Student: The target is SthD, a putative fimbrial protein from Enterobacteriaceae, or possibly one domain of it: MKKTITALIFSGAALCYTGIASAADPVNISVTGRVLASPCVVDTDTVSKQVDLGQAIANNLNQPGGNPIWKDFQLLLTQCPATTQSATATFTGVVDSTDPTAFKNQGTAGNSALQMTNTDHSVIYGNASQMTVAIDNSTRQAIFPLSARIFSPSENATGGTFNAALSVVFTYQ

The starting binder is a 70-residue minibinder: MKLEINGYKAYLYEYRGILNLEIYLDDDSVLSFHFKKDGDITAYYFDKDGEILSKINLKKDKKGRLKFSN

In silico complex, binder last:
């Protein structure tokens, strides 16, 4: 049995089909990243904000629904860049053992906690909560209007000192 | 919610199932009402420093009517 030379002959034409010009091998490269909004300046008073809630008598704290003595205050960001449209404050602190939406008193007064809200008291800002405000374009400021009180979640407060600490982290959009 | 009642600044908000109405008077004293889910009402009169000057309890009887409670 003899092998045909014909099958061999011009498989060499295969070199012409090499489509080596079609051997262009385009690839797609994806390049990703993030462009962050530029930060504002934290006002000097806001860096170490101190809010004096005054005195509270334990018997007055021990009523259902809390105590109506609120202290209004604000956090202030200034010199907000024109490219920044809003700022978000994230609040963190040690939660109260009875009410996890409140911050623990680290002073000696028993069964008392810090409640922090908006200025009409309808929104509670507890641990890991956030408040977003728009930048005022005319002043280039962001104002976080807040209100706070001492209260007794268990309605069983005792006398002593009151100190609640929380941290605030600002992010921008 | 911020309100104005007869020229007085007032706030209406809920905390732990109690609806609170707080009315701030001209001397910074506060008339405060706590509405519980069971229909009981406590009215408070606070001075400007948060002292309870007066407290009135209204509790529902078995017929659903509010009565003063000692």
């Amino acid at each position: 049995m003899k092998k045909t030379i014909t099958a061999l002959i011009f498989s060499g034409a295969a070199l012409c089909y090499t489509g080596i010009a079609s051997a262009a091998d385009p690839v797609n490269i994806s390049v990703t990243g993030r462009v962050l909004a530029s930060p504002c300046v934290v006002d000097t008073d806001t860096v170490s904000k101190q809010v004096d809630l005054g005195q509270a008598i334990a018997n007055n704290l021990n009523q259902p629904g809390g105590n109506p003595i609120w202290k209004d205050f604000q956090l202030l960001l200034t010199q907000c860049p024109a490219t920044t449209q809003s700022a978000t404050a994230t609040f963190t602190g040690v939660v109260d053992s009875t009410d996890p939406t409140a911050f623990k008193n680290q002073g000696t007064a028993g069964n008392s906690a810090l409640q922090m809200t908006n200025t009409d008291h309808s929104v509670i800002y507890g641990n890991a909560s956030q408040m977003t405000v728009a930048i005022d374009n005319s002043t280039r400021q962001a104002i976080f209007p807040l209100s706070a009180r001492i209260f007794s979640p268990s309605e069983n407060a005792t006398g002593g000192t009151f100190n609640a600490a929380l941290s605030v982290v600002f992010t921008y959009q | 919610m911020k309100l104005e009642i007869n020229g007085y600044k007032a706030y209406l908000y809920e905390y732990r199932g109690i609806l609170n109405l707080e009315i701030y008077l001209d001397d910074d004293s506060v008339l405060s009402f706590h509405f519980k889910k069971d229909g009981d009402i406590t009215a408070y009169y606070f001075d400007k420093d948060g002292e309870i000057l007066s407290k009135i309890n209204l509790k529902k009887d078995k017929k659903g009517r509010l009565k003063f409670s000692n």

Which part of the target matters here?

Tutor: The site combines a loop stretch from I57 to W70, loop residues around D99 and H121, and strand residues including Q115, R149 and F151. All structures here are models, and every verdict on binding is a prediction from a computed interface score. The starting design, our first baseline, has no reliable placement on the target.

Student: The first trial swaps binder Y to D at position 15, on strand 2, and E to R at position 22, on strand 3. What happens?

Tutor: Predicted binding is weaker. The pair removes an aromatic ring and rearranges charges, but neither design docks convincingly, so contacts cannot explain it.

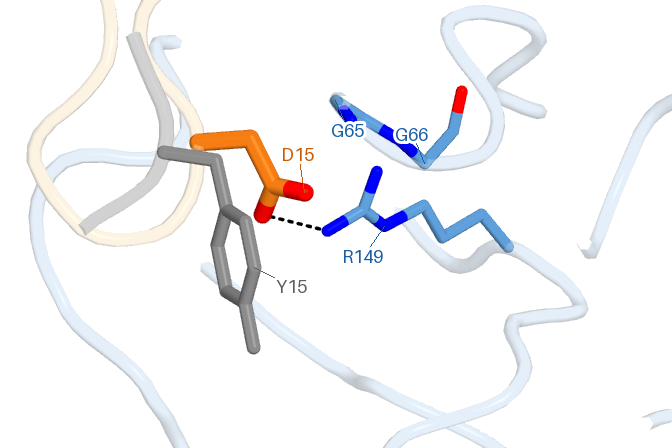
Y to D at position 15 near target G65, G66 and R149, with the old binder overlaid on the new pose; old side chains are gray, new ones orange and target residues blue. These views use one predicted model apiece and draw its polar contacts as dashes; the text follows the consensus of the predictions, so the two can differ.

Student: What about Y to Q at position 11, on strand 2?

Tutor: It is inferior by the score. A flexible amide replaces a broad ring, and the binder's placement stays uncertain.

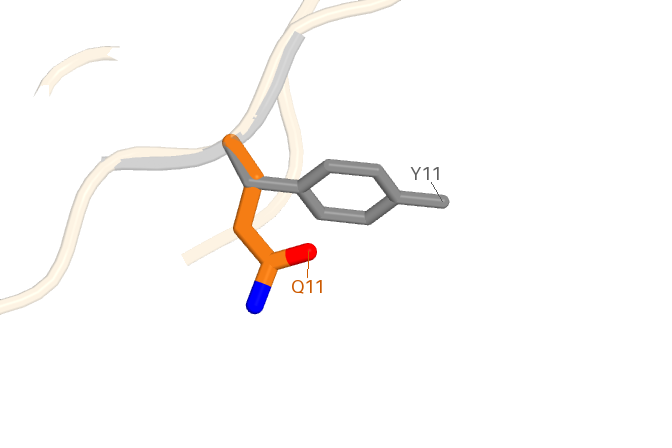
Y to Q at position 11, old binder overlaid, with no target residue near enough to draw.

Student: And E to R at position 22 alone?

Tutor: A predicted loss. Reversing this charge is unfavorable by itself, though there is no trustworthy pose to show why.

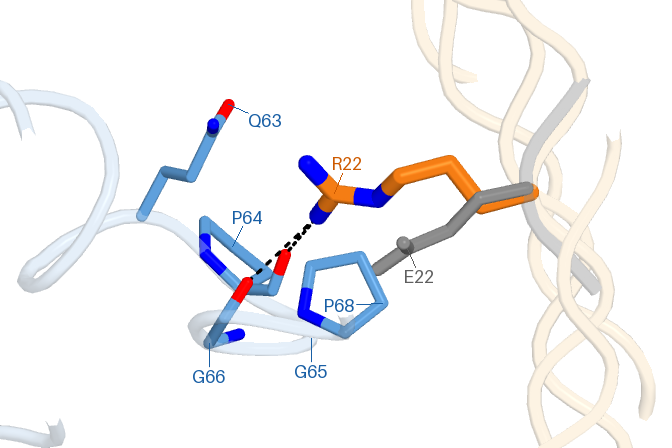
E to R at position 22, old binder overlaid, near target Q63 to G66 and P68.

Student: Suppose strand 3 takes I to Y at position 18 and E to M at position 22, and a loop takes E to H at position 51?

Tutor: That is predicted to diminish binding. Two acids go and a ring arrives, but docking remains unresolved and no single swap can be blamed.

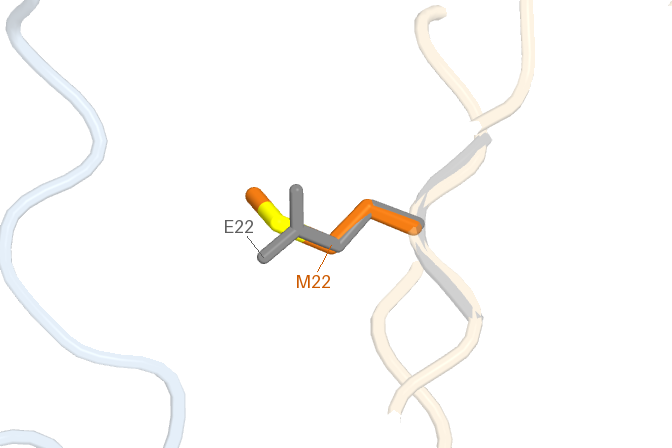
E to M at position 22, old binder overlaid, with no target residue within drawing range.

Student: How does V to K at position 30, on strand 4, fare?

Tutor: Predicted binding is weaker. Valine suits strands better than lysine does, but without a dependable pose that explanation is a guess.

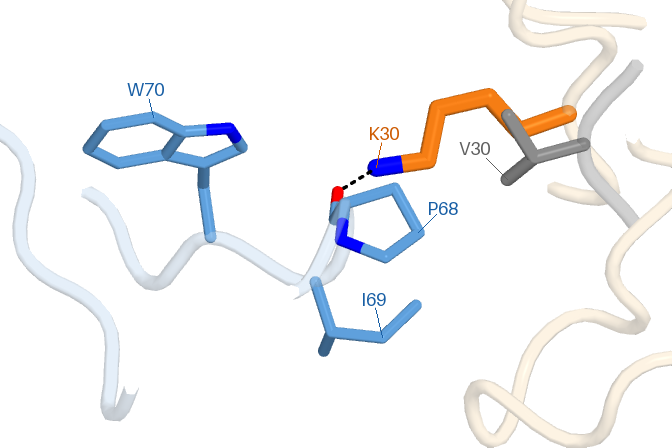
V to K at position 30 beside target P68, I69 and W70.

Student: Now take Y to K at position 13 on strand 2, K to H at position 36 on strand 4, and I to Q at loop position 52.

Tutor: The set is inferior by the score. It gives up hydrophobic surface, and there are still no reliable contacts to interpret.

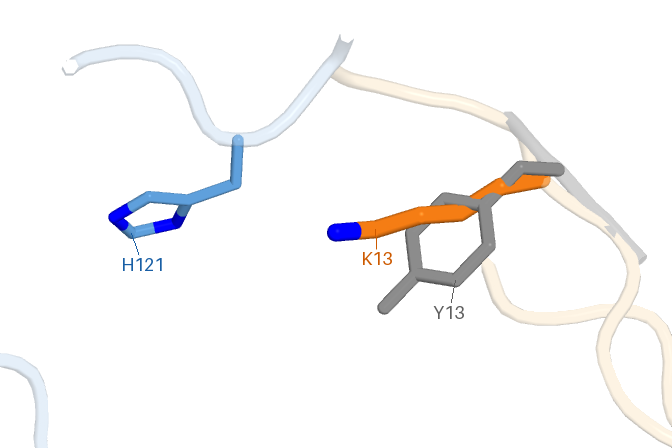
Y to K at position 13, old binder overlaid, near target H121.

Student: What of K to R at position 2, on strand 1, with I to V at position 18?

Tutor: A predicted loss. Both swaps are conservative, and the unsettled pose offers no reason. The baseline is still the starting design.

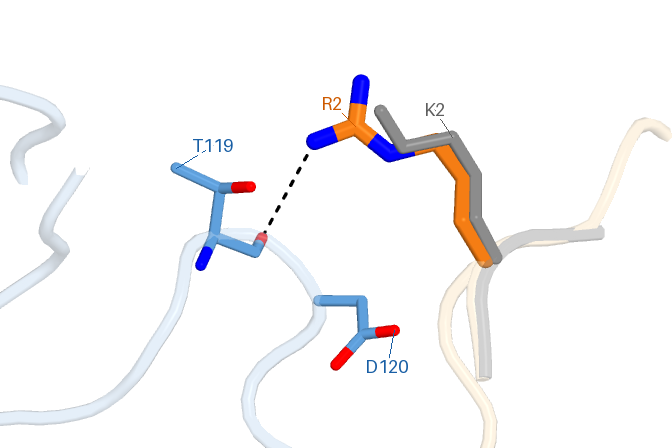
K to R at position 2 beside target T119 and D120.

Student: And H to Y at position 34, on strand 4?

Tutor: This is predicted to boost binding, and Y34 enters the baseline. The binder now has a credible pose, with the tyrosine lying against target P64 and G65. Proline's ring and glycine's exposed backbone plausibly suit a larger aromatic face.

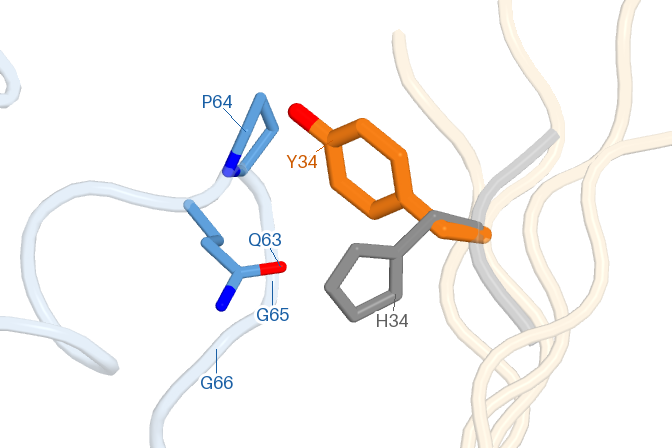
H to Y at position 34 with target Q63 to G66.

Student: What does R to M at position 16, in a binder loop, do?

Tutor: Predicted binding is weaker. R16 forms a salt bridge with target D99 and hydrogen-bonds to the backbone of T98. Methionine can do neither, which may be why the pose becomes uncertain in this setting.

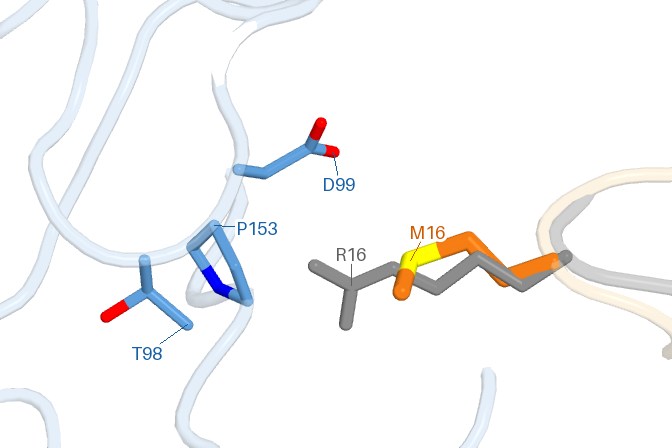
R to M at position 16 near target T98, D99 and P153.

Student: And F to E at position 46, on strand 5?

Tutor: A large predicted loss. F46 rests on target G66 and P68, and with glutamate the placement is unreliable. A charge is probably a poor substitute for a ring on that uncharged surface.

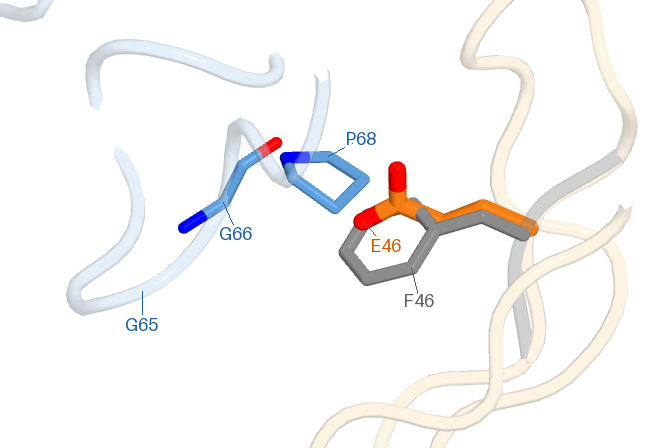
F to E at position 46, laid onto the earlier pose, with target G65, G66 and P68.

Student: How about Y to W at position 44, on the same strand?

Tutor: It is inferior by the score. Y44 touches target G65 and hydrogen-bonds to the backbone of P64. Tryptophan is bulkier and lacks the hydroxyl, and either difference could explain why the docking loses definition.

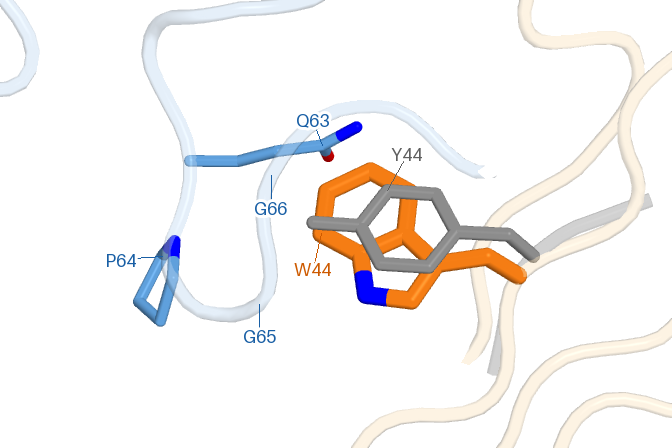
Y to W at position 44 with target Q63 to G66.

Student: Consider Y to L at position 15, E to L at position 22 and Y to I at position 34.

Tutor: Predicted binding is far weaker. In the baseline, Y15 hydrogen-bonds to target D99 and touches I124 and F151, E22 hydrogen-bonds to W70, and Y34 covers P64 and G65. Aliphatic side chains cannot supply those hydrogen bonds or flat faces, and no firm pose survives. Their shares of the loss cannot be separated.

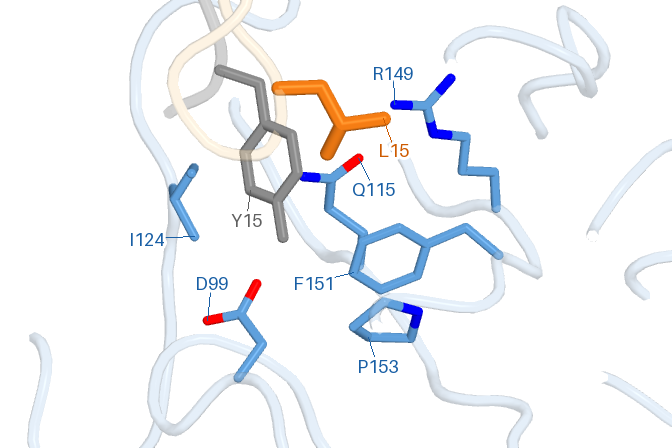
Y to L at position 15, laid onto the earlier pose, with target D99, I124, R149 and F151 among those drawn.

Student: What about I to Q at position 52 by itself?

Tutor: It is predicted to diminish binding. I52 leans on target N60, while the glutamine variant has no dependable placement. Nonpolar contact seems to serve better here, even beside a polar residue.

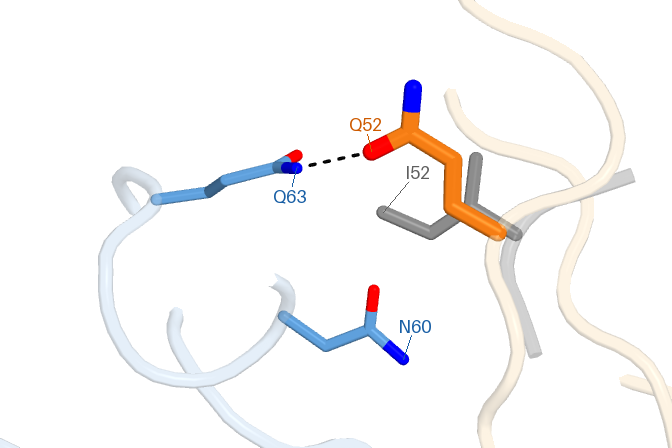
I to Q at position 52 near target N60 and Q63.

Student: And Y to Q at position 13?

Tutor: A predicted gain, so Q13 joins the baseline. Y13 touches target W70 and H121 and hydrogen-bonds to R149; glutamine keeps only the H121 contact. Elsewhere, binder E22 gains a salt bridge with R149, I18 reaches Q63, and Y15 trades I124 for P64, while K2 loses its hold on T119. The smaller side chain may let the binder settle differently.

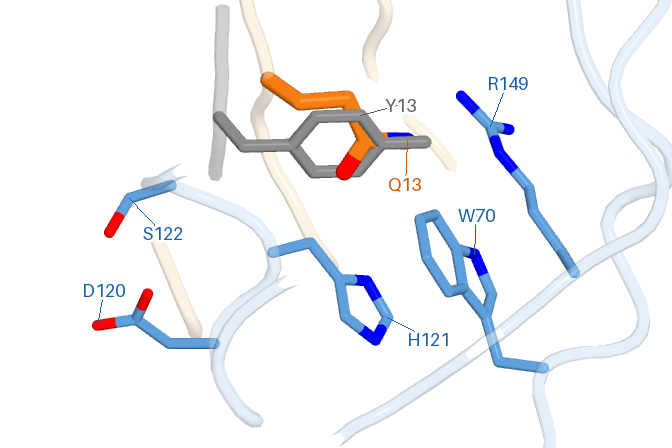
Y to Q at position 13 with target W70, D120 to S122 and R149.

Student: Take Y to H at position 15 with F to W at position 46.

Tutor: That pair is far inferior by the score. Y15 sits against target P64 and F151 and hydrogen-bonds to D99, while F46 touches P68. With one ring shrunk and the other enlarged, the pose is in doubt, and the contacts do not single out a cause.

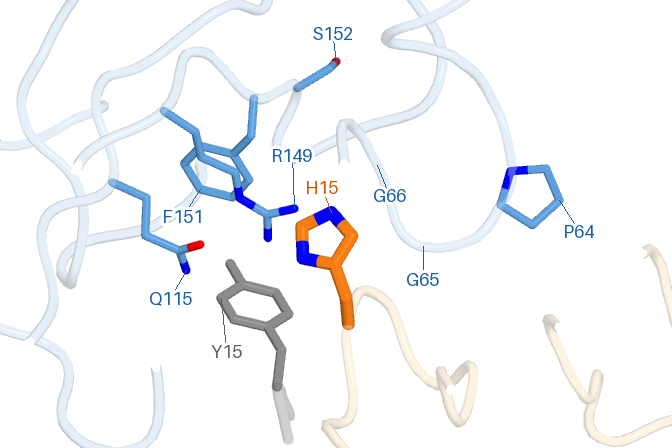
Y to H at position 15 with target P64, Q115, R149 and F151 among those drawn.

Student: And Y to H at position 15 with R to M at position 16?

Tutor: Predicted binding is far stronger, and both swaps carry forward. H15 keeps the hydrogen bond to target D99 and nestles against T101, I124 and F151. M16 gives up arginine's salt bridge to D99 and meets P64 and F151 instead. Binder Q13 now hydrogen-bonds to Q115, R149 and the backbone of H121.

Perhaps the smaller ring leaves room for methionine on that nonpolar patch. Each swap appeared earlier in a predicted loss, so context seems to matter, and neither earns the credit alone.

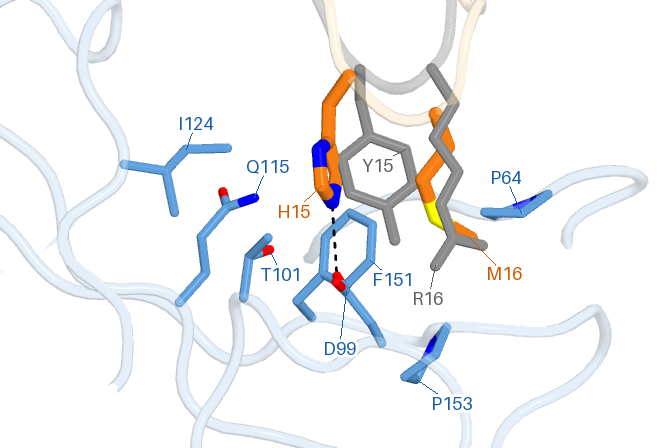
Y to H at position 15 and R to M at position 16, with target P64, D99, T101, I124 and F151 among those drawn.

Student: What about M to Y at position 1, on strand 1, with F to W at position 46 and E to V at position 51?

Tutor: They are superior by the score, and all are kept. Y1 preserves the backbone hydrogen bond to target D120 and adds contact with S122. W46 extends from P68 to L61 and N67. V51 sits against I57, which glutamate only grazes, and binder G50 gains a backbone hydrogen bond to N67. Broader nonpolar coverage is a likely reason, though no swap is isolated.

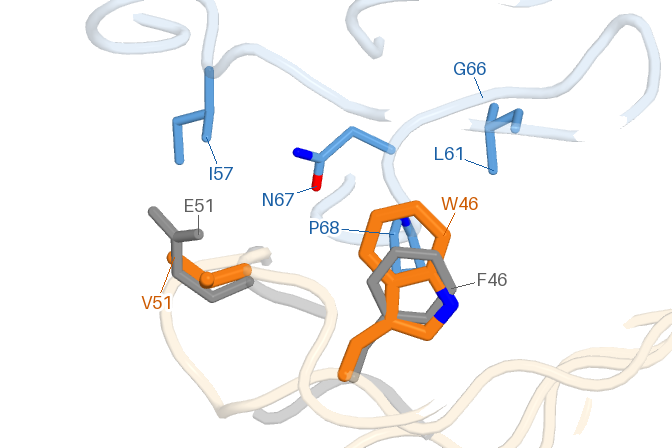
F to W at position 46 and E to V at position 51, with target I57, L61 and G66 to P68.

Student: Which design is best overall?

Tutor: This last one, which has a confidently modeled interface and far stronger predicted binding than the start: YKLEINGYKAYLQEHMGILNLEIYLDDDSVLSFYFKKDGDITAYYWDKDGVILSKINLKKDKKGRLKFSN

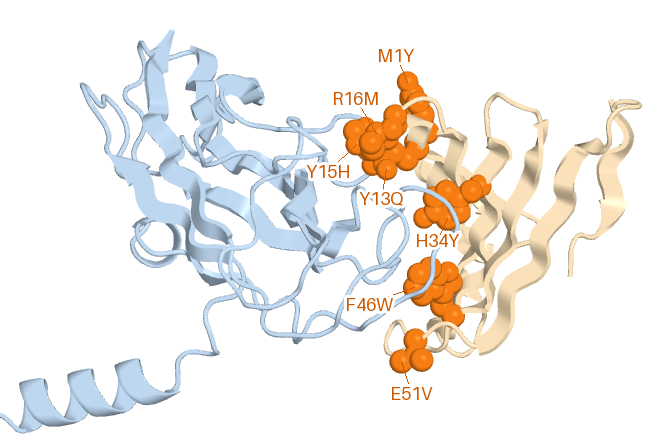
The final complex, with the target pale blue, the binder pale orange and side chains that differ from the start as orange spheres.

Student: So what does this target want from a binder?

Tutor: The predictions favor aromatic cover for the target's L61 to P68 loop, from binder Y34, Y44 and W46, with the tyrosines also hydrogen-bonding to its backbone. Nonpolar V51 and I52 meet target I57 and N59.

Around target R149 they favor polar partners: Q13 for hydrogen bonds, and E22 for a salt bridge and a hydrogen bond to W70. Near D99 and F151, they favor a small hydrogen-bonding ring at 15 together with methionine at 16.

They argue against glutamate at 46, tryptophan at 44, glutamine at 52, arginine at 22, and making 15, 22 and 34 aliphatic together. Judge each swap in its context, since H15, M16 and W46 all appear in predicted losses as well as in the best design.